Reading a nanobody interface on a Streptomyces DUF5133 protein

Our starting design is a 125-residue nanobody whose three binding loops, CDR1, CDR2 and CDR3, sit against a mostly helical face of a DUF5133 domain-containing protein from Streptomyces. Every structure and binding outcome here is a prediction, with no laboratory measurement behind it.

The target sequence: MLMPDTSVITRLIARYRAQEHYVLAAPHDDSARRRFEDTAYTLCVLMCERTARDALLAAETYVGRRIRSAAPAVGEGAASGGR

The starting binder: QVQLQESGGGLVQAGGSLRLSCTTSGFTSDIIEKSWFRQAPGEEREFVGAIFRAEDITYYADSVKGRFTISRDNAKNTFYLQMNSLKTEDTAVYYCAAKVSPRVRRIRARNMDYWGQGTQVTVSS

Computed backbone of the complex, before any changes:
């Protein structure tokens, strides 16, 4: 068991998602792509997964289980104010 | 020429402390993971801990968690392994290693891009 604190994993998930979004919007930015791959690598190591996709899923599942036991539904973030 | 150079190994009594250093030179690519591994006689090389460029996250094997700390000094191109509360089972050759490839993968000793030559740590009872 090699997990850092949940807060560290939560920050890393957020960083991964922000970097992924930016890289898709700016595919020619080599520096940003390298930083994104760096984050992906770190997630793979921490979650003991071979691919970034599996690592992100594992990280989100891990954090989501801890959050879901006490927290409201997450899916409404895309539909603000009941819209 | 890429080089990793360990220093600081030696003989120390159980319960004692020791700090290992790894000086990096000749790198033209960013180092994304700086790691320590160790190998006792007759054993496979095992992961000890790492510091990642991403957020300076540190990560340790369960056997050393709480006793060992990894840090870095980029101005000196050096990273460290502070070993406290040493036990006889910590006796091993310690290697520093670096990953520069952004390729996503599990940490295993076998996948580091560069290795130091090793420094002996011997913990006597």
């Amino acid at each position: 068991m090699l997990m850092p604190d949940t807060s560290v994993i939560t920050r890393l998930i957020a960083r991964y998602r922000a970097q992924e979004h930016y890289v898709l919007a700016a595919p020619h930015d080599d520096s940003a792509r390298r930083r994104f791959e760096d984050t992906a690598y770190t997630l793979c190591v921490l979650m003991c997964e071979r691919t970034a996709r599996d690592a992100l899923l594992a990280a989100e599942t891990y954090v989501g289980r801890r959050i879901r036991s006490a927290a409201p539904a997450v899916g409404e973030g895309a539909a603000s104010g009941g819209r | 020429q890429v080089q990793l150079q360990e220093s600081g190994g030696g003989l120390v009594q159980a319960g004692g402390s020791l700090r290992l250093s790894c000086t990096t030179s000749g790198f033209t690519s960013d180092i994304i993971e700086k790691s320590w591994f160790r190998q006792a006689p007759g054993e496979e090389r095992e992961f000890v801990g790492a510091i990642f460029r991403a957020e300076d996250i540190t990560y340790y094997a369960d056997s050393v968690k709480g006793r060992f700390t990894i840090s870095r000094d980029n101005a000196k191109n050096t990273f460290y392994l502070q070993m406290n509360s040493l036990k006889t089972e910590d006796t091993a050759v310690y290697y520093c290693a670096a990953k520069v490839s952004p390729r996503v993968r599990r940490i295993r000793a076998r996948n580091m891009d560069y290795w130091g030559q090793g420094t002996q740590v011997t913990v006597s009872s």

Numbering runs sequentially along each chain, not by an antibody scheme. In the binder's CDR2, Phe52 lies against target Tyr41, Thr42 and Val45, while Ile57 and Tyr59 cover hydrophobic residues including target Leu46. Binder Arg53 and Glu55 form salt bridges with target Asp38 and Arg15, respectively, and CDR1's Glu33 hydrogen-bonds to target Tyr41. Each mutant is built on the best binder so far, the template.

How would binding shift if the binder took on glutamate 33 to arginine, phenylalanine 52 to glutamate, tyrosine 59 to phenylalanine and arginine 106 to asparagine? It would likely weaken greatly. The mutant cannot be placed reliably, so contacts offer no explanation, though a charge replacing Phe52 plausibly suits its hydrophobic surroundings poorly.

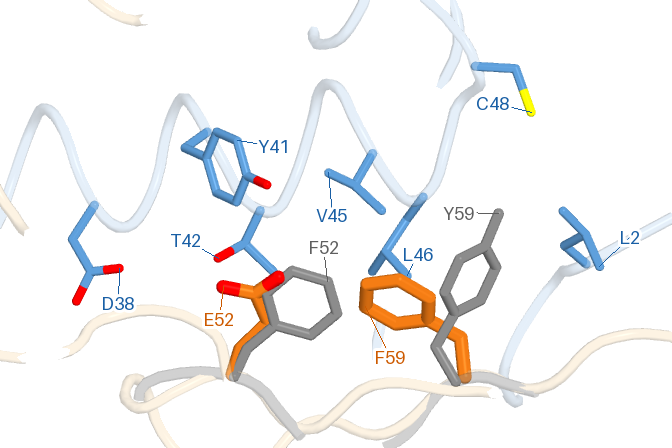
Binder Phe59 and Glu52 are overlaid on the earlier pose near target Leu2, Tyr41 and Leu46, with old side chains gray, new ones orange and target residues blue. Throughout, dashed lines are the polar contacts of just the one model drawn; only those that persist from model to model count as bonds in the text.

How would you rate arginine 103 to tyrosine with arginine 106 to isoleucine? Neutral, most likely, so the template stays. In CDR3, position 103 goes from no lasting contact to grazing target Tyr41, while 106 loosens against target Arg50.

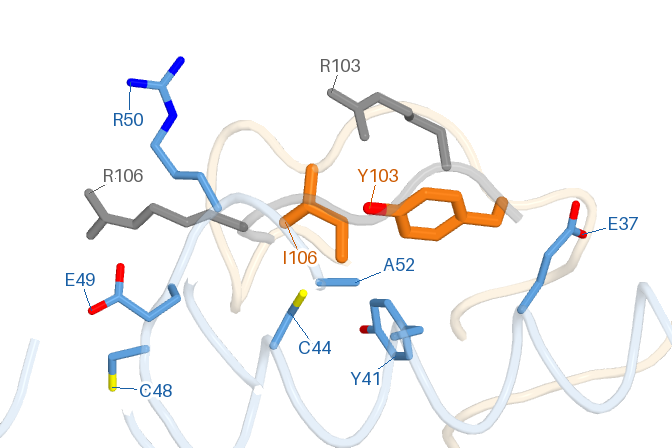
Binder Ile106 and Tyr103 appear with target Tyr41 and Arg50.

Do proline 102 to arginine, valine 104 to asparagine, arginine 106 to serine and isoleucine 107 to leucine reduce affinity? No, predicted affinity increases, and this becomes the template. Where proline only brushes the surface, Arg102 lies against target Tyr41 and forms salt bridges with target Glu37 and Asp38. Matching that acidic patch plausibly helps, but the pose also shifts, Leu107 reaches target Met1, and binder Arg105 gains a hydrogen bond, so no single change earns the credit.

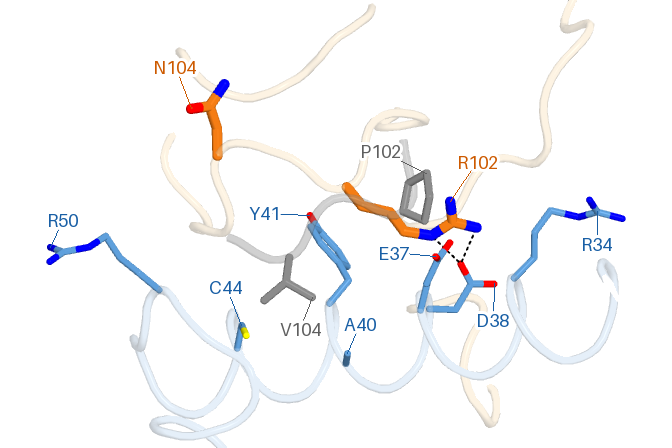
Binder Arg102 and Asn104 appear with target Glu37, Asp38 and Tyr41.

Can you tell whether arginine 53 to histidine with tyrosine 59 to tryptophan gives the target a stronger partner? A weaker one is predicted. Trp59 keeps the hydrogen bond to the target's Leu2 backbone, but histidine, shorter and mostly uncharged, gives up the salt bridge to target Asp38, a possible cause.

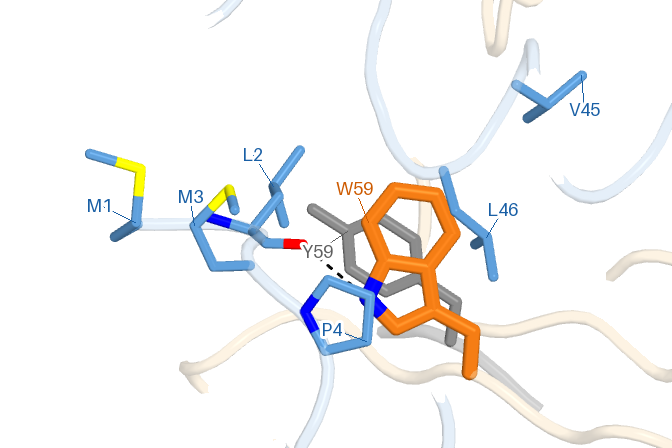
Binder Trp59 appears with target Leu2, Pro4 and Leu46.

Suppose we introduce serine 101 to valine and arginine 102 to leucine: is binding predicted to drop? Yes, it is. Position 101 stays marginal, and leucine cannot pair with target Glu37 and Asp38 as arginine does. Binder Arg105 loses its hold too, suggesting a wider disturbance of CDR3.

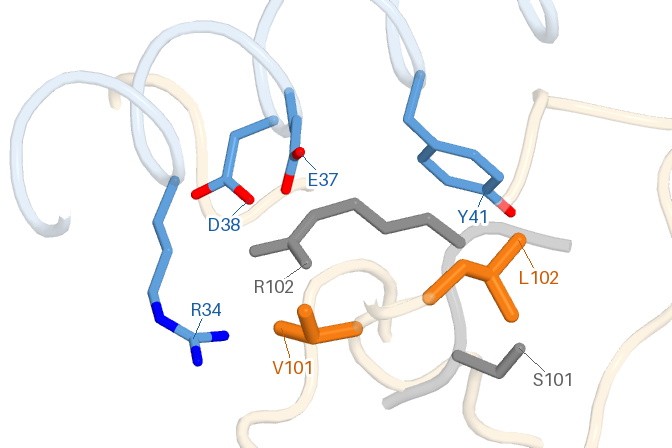
Binder Leu102 and Val101 appear with target Arg34, Glu37 and Asp38.

Might arginine 102 to leucine with leucine 107 to isoleucine bind more poorly? Yes, poorer binding is expected. This time Leu102 stays snug against target Glu37 and Tyr41, which points toward the missing charge, although Ile107 also lets go of target Met1.

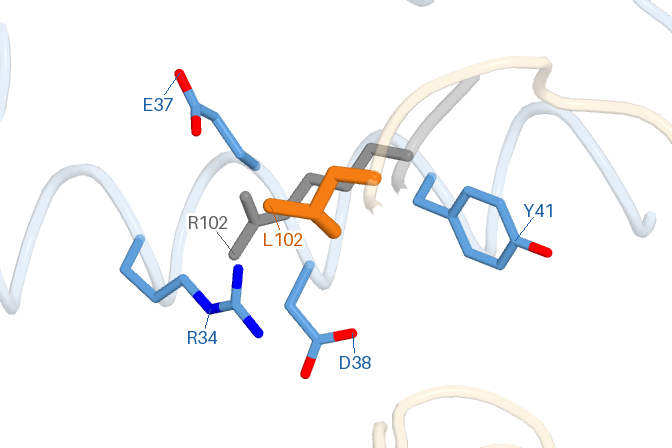
Binder Leu102 appears with target Glu37, Asp38 and Tyr41.

How would binding respond to phenylalanine 52 to leucine and arginine 53 to tryptophan? It would probably weaken sharply. Leu52 misses target Tyr41, which the aromatic ring reaches, and Trp53 finds nothing lasting to replace the salt bridge with target Asp38.

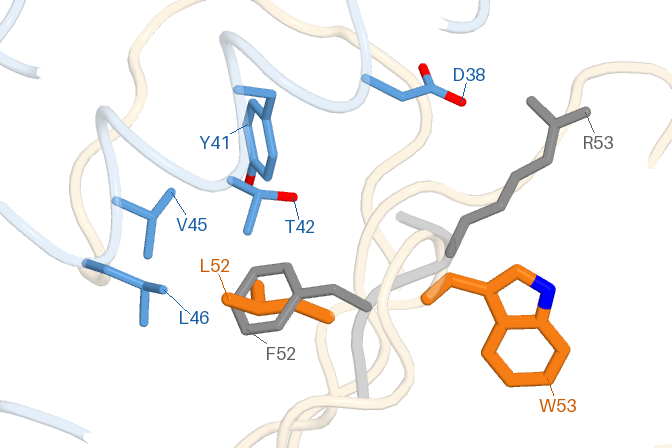
Binder Leu52 and Trp53 appear with target Asp38, Tyr41 and Thr42.

What is your verdict on arginine 105 to glutamate alone? Harmful, most likely. The arginine rests on target Tyr41 and Cys44 and hydrogen-bonds to the backbone of target Arg50. Glutamate keeps none of this and the pose shifts, suggesting that an acid is unwelcome here.

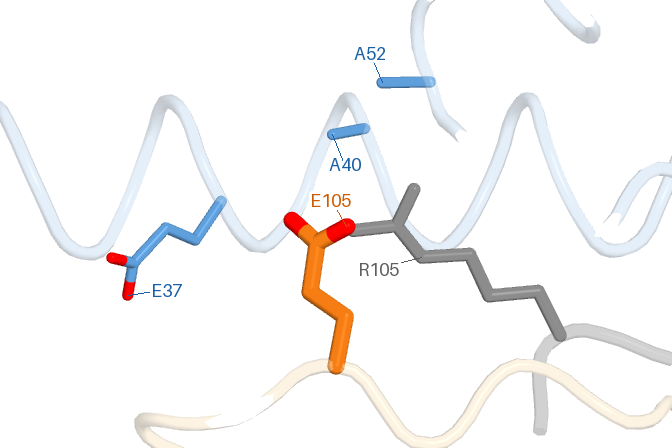
Binder Glu105 appears with target Glu37, Ala40 and Ala52, the old binder overlaid on the new pose.

Do glutamate 55 to leucine and arginine 105 to glycine lower affinity? No, computed affinity rises, and both changes carry forward. Leu55 trades the salt bridge for nonpolar contact along target Arg11, Leu12 and Arg15. Gly105 gives up arginine's contacts and merely skims target Tyr41 and Val45, so the contacts do not clearly explain the gain.

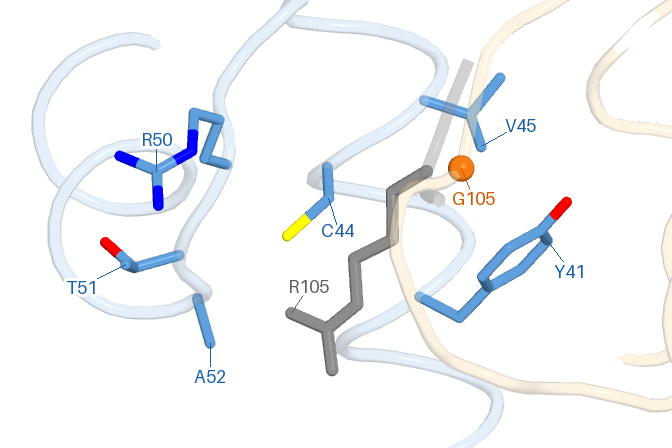
Binder Gly105 appears with target Tyr41, Cys44 and Arg50.

Would glutamate 33 to aspartate with leucine 107 to phenylalanine make a stronger partner? No, a far weaker one is predicted. Yet Asp33 still hydrogen-bonds to target Tyr41, and Phe107 keeps target Val45 while adding Met1. The contacts leave this loss unexplained.

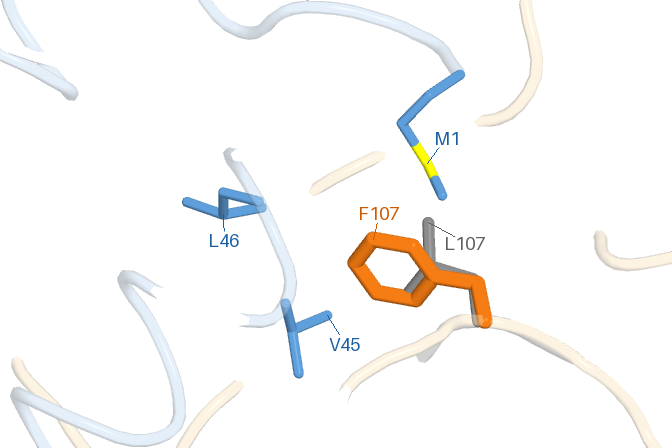
Binder Phe107 appears with target Met1, Val45 and Leu46.

Assume arginine 53 to asparagine, leucine 55 to methionine, tyrosine 59 to valine and arginine 102 to methionine: does binding drop? No, it is predicted to stay about level, and the template stands. Asn53 holds target Asp38 by a hydrogen bond instead of a salt bridge, and the methionines cover much the same surface as their predecessors. Why the lost charges and Val59's much looser fit cost so little is unclear.

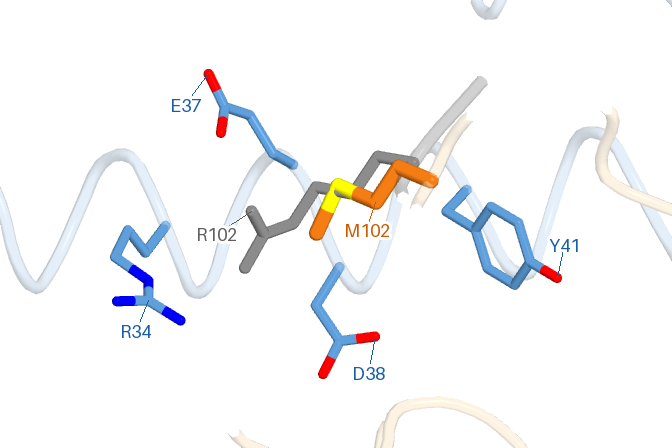
Binder Met102 appears with target Glu37, Asp38 and Tyr41.

Should we expect poorer binding from isoleucine 32 to valine with leucine 55 to glutamate? No, better binding is expected, and this is our new template. The restored Glu55 now forms salt bridges with both target Arg11 and Arg15, which leucine cannot do. The smaller Val32 keeps target Tyr41 but releases Asp38. Either change may contribute.

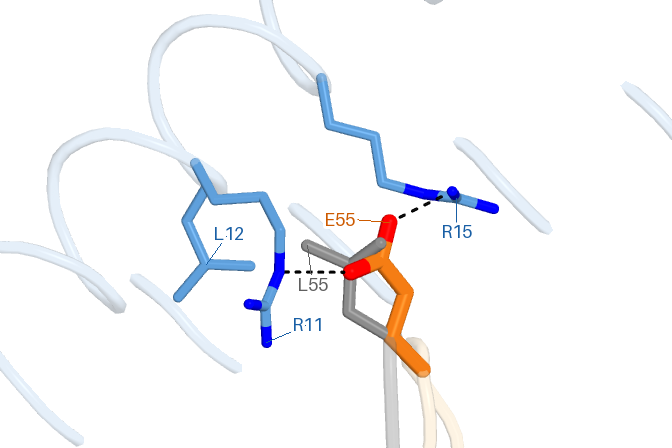
Binder Glu55 appears with target Arg11, Leu12 and Arg15.

Which way would binding move with valine 32 to isoleucine and glutamate 55 to aspartate? It would likely weaken. The shorter acid retains the salt bridges, and Ile32 still meets target Tyr41. Binder Glu33 fits less closely against that ring, but this is a thin explanation.

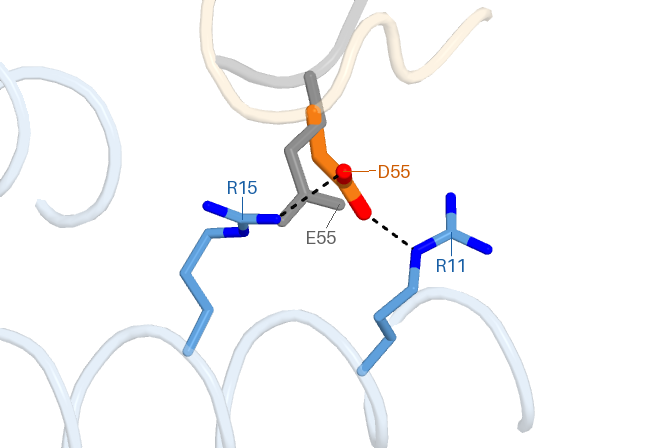
Binder Asp55 appears with target Arg11 and Arg15.

How do you rate glutamate 33 to glycine with isoleucine 57 to methionine? Very harmful, most likely. No dependable placement emerges, so we can only infer: glycine has no side chain to bond with target Tyr41, and methionine may fit target Val8 and Leu12 less well than branched isoleucine.

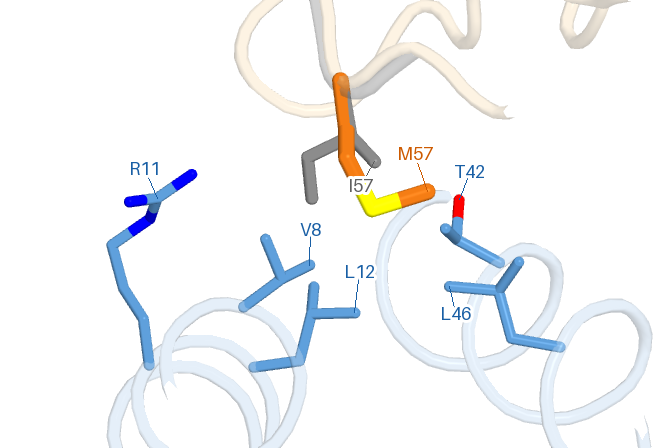
Binder Met57 is overlaid on the earlier pose near target Val8 and Leu12.

Is affinity reduced by glutamate 33 to isoleucine together with arginine 53, glutamate 55 and arginine 102 each to tyrosine? Yes, predicted affinity falls steeply. All still touch the target, and Tyr102 hydrogen-bonds to target Asp38, but their salt bridges and Glu33's hydrogen bond vanish. Bulk seems a poor substitute for this polar network.

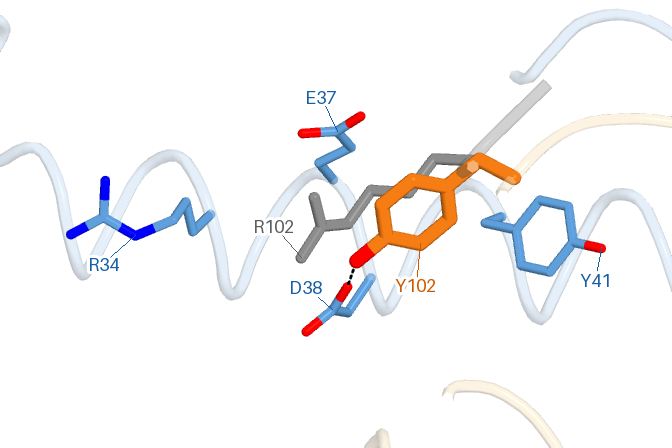
Binder Tyr102 appears with target Glu37, Asp38 and Tyr41.

Does the target get a stronger partner from glutamate 55 to phenylalanine with glycine 105 to valine? No, a weaker one is predicted. Phe55 meets target Leu12, Arg15 and Thr39, and Val105 reaches target Cys44. Perhaps this cannot repay the lost salt bridges and binder Leu107's retreat from target Leu2 and Val45.

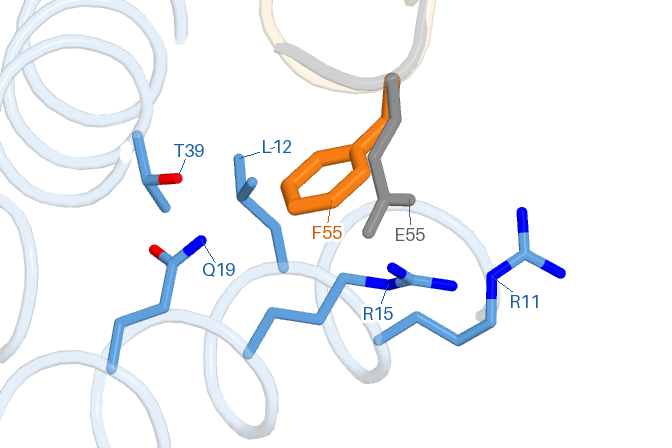
Binder Phe55 appears with target Leu12, Arg15 and Thr39.

Imagine aspartate 30 to asparagine, tyrosine 59 to isoleucine, serine 101 to histidine and serine 106 to alanine: is a drop predicted? Yes, a large one. Ile59 loses tyrosine's contact with target Leu2 and its hydrogen bond to the target's Met3 backbone. The other changed positions lose faint contacts and the pose moves, so blame is hard to assign.

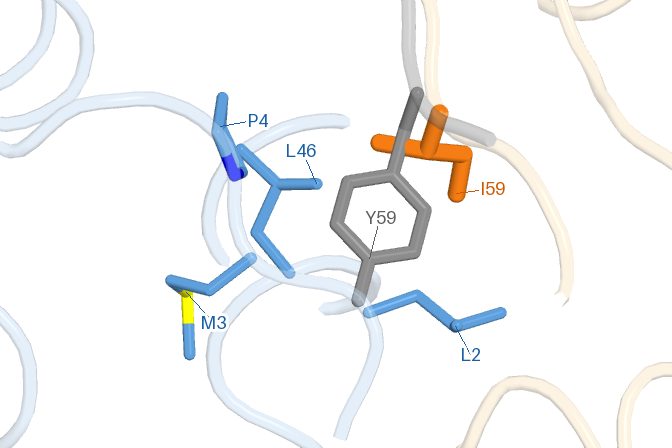
Binder Ile59 appears with target Leu2, Met3 and Pro4.

Might the glycine 105 to proline mutant bind more poorly? No, it is expected to bind better, and it becomes the template. Where glycine hardly reaches the surface, proline's ring nestles against target Tyr41, Cys44 and Val45. This lone change earns the credit, probably through nonpolar contact and perhaps by stiffening CDR3.

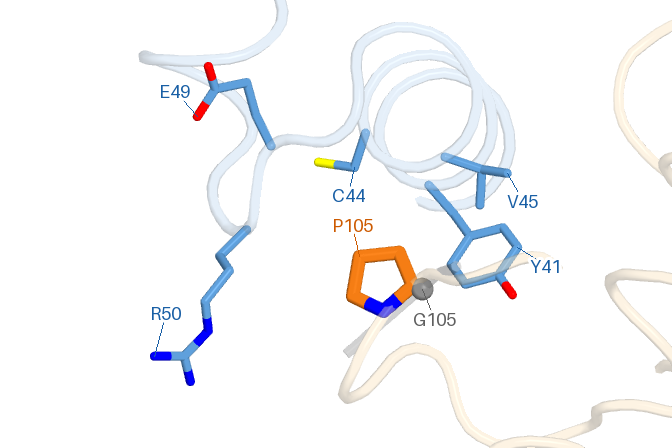
Binder Pro105 appears with target Tyr41, Cys44 and Val45.

How would binding shift with phenylalanine 52 to leucine and isoleucine 57 to leucine? It would probably weaken greatly. Leu52 loses target Tyr41, Val45 and Leu46, Leu57 loses target Thr42, and binder Tyr59 leaves the target's N-terminal stretch. Both replacements are hydrophobic, so shape appears to matter.

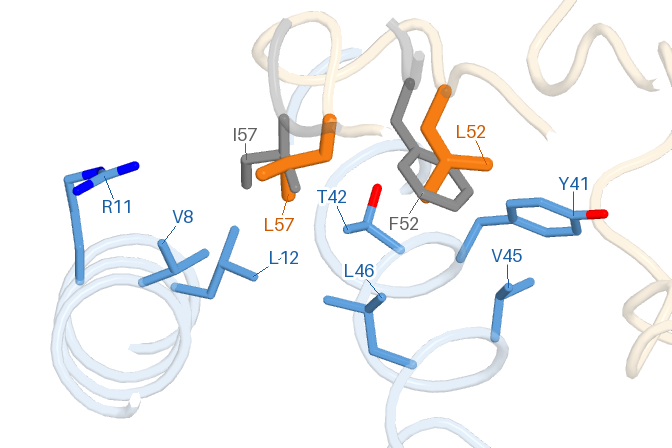
Binder Leu57 and Leu52 appear with target Val8, Leu12, Tyr41 and Thr42.

The best design overall is therefore the proline 105 mutant, predicted to bind far better than the start. It differs from the start in carrying Val32, Arg102, Asn104, Pro105, Ser106 and Leu107.

Its sequence: QVQLQESGGGLVQAGGSLRLSCTTSGFTSDIVEKSWFRQAPGEEREFVGAIFRAEDITYYADSVKGRFTISRDNAKNTFYLQMNSLKTEDTAVYYCAAKVSRRNPSLRARNMDYWGQGTQVTVSS

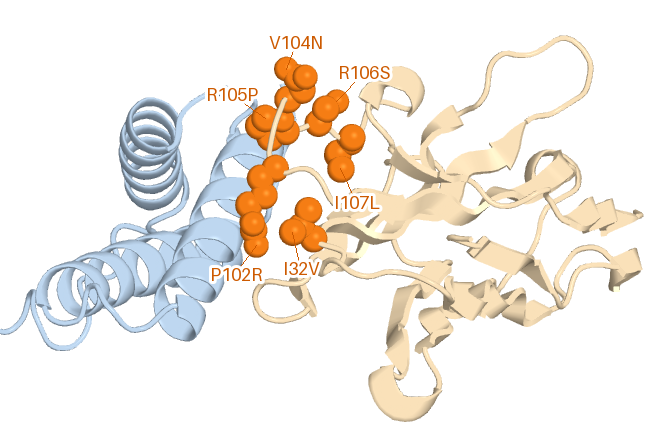
The final complex shows the target in pale blue and the binder in pale orange, with side chains that differ from the start as orange spheres.

So what does this target want? The predictions favor close nonpolar cover of its Tyr41-to-Leu46 stretch, with an aromatic ring at binder position 52 and proline at 105, flanked by binder Ile57, Tyr59 and Leu107. Around that core they favor glutamate at binder 33 to hydrogen-bond with target Tyr41, glutamate at 55 facing target Arg11 and Arg15, and arginines at 53 and 102 facing the target's acidic patch at Glu37 and Asp38.

They disfavor glutamate at binder 105, and every mutant that replaces binder Glu33 or Phe52 fares far worse. Those replacements always come with other changes, however, and one combination alters 53, 55, 59 and 102 at little predicted cost, so only the preferences at 105 rest on isolated changes.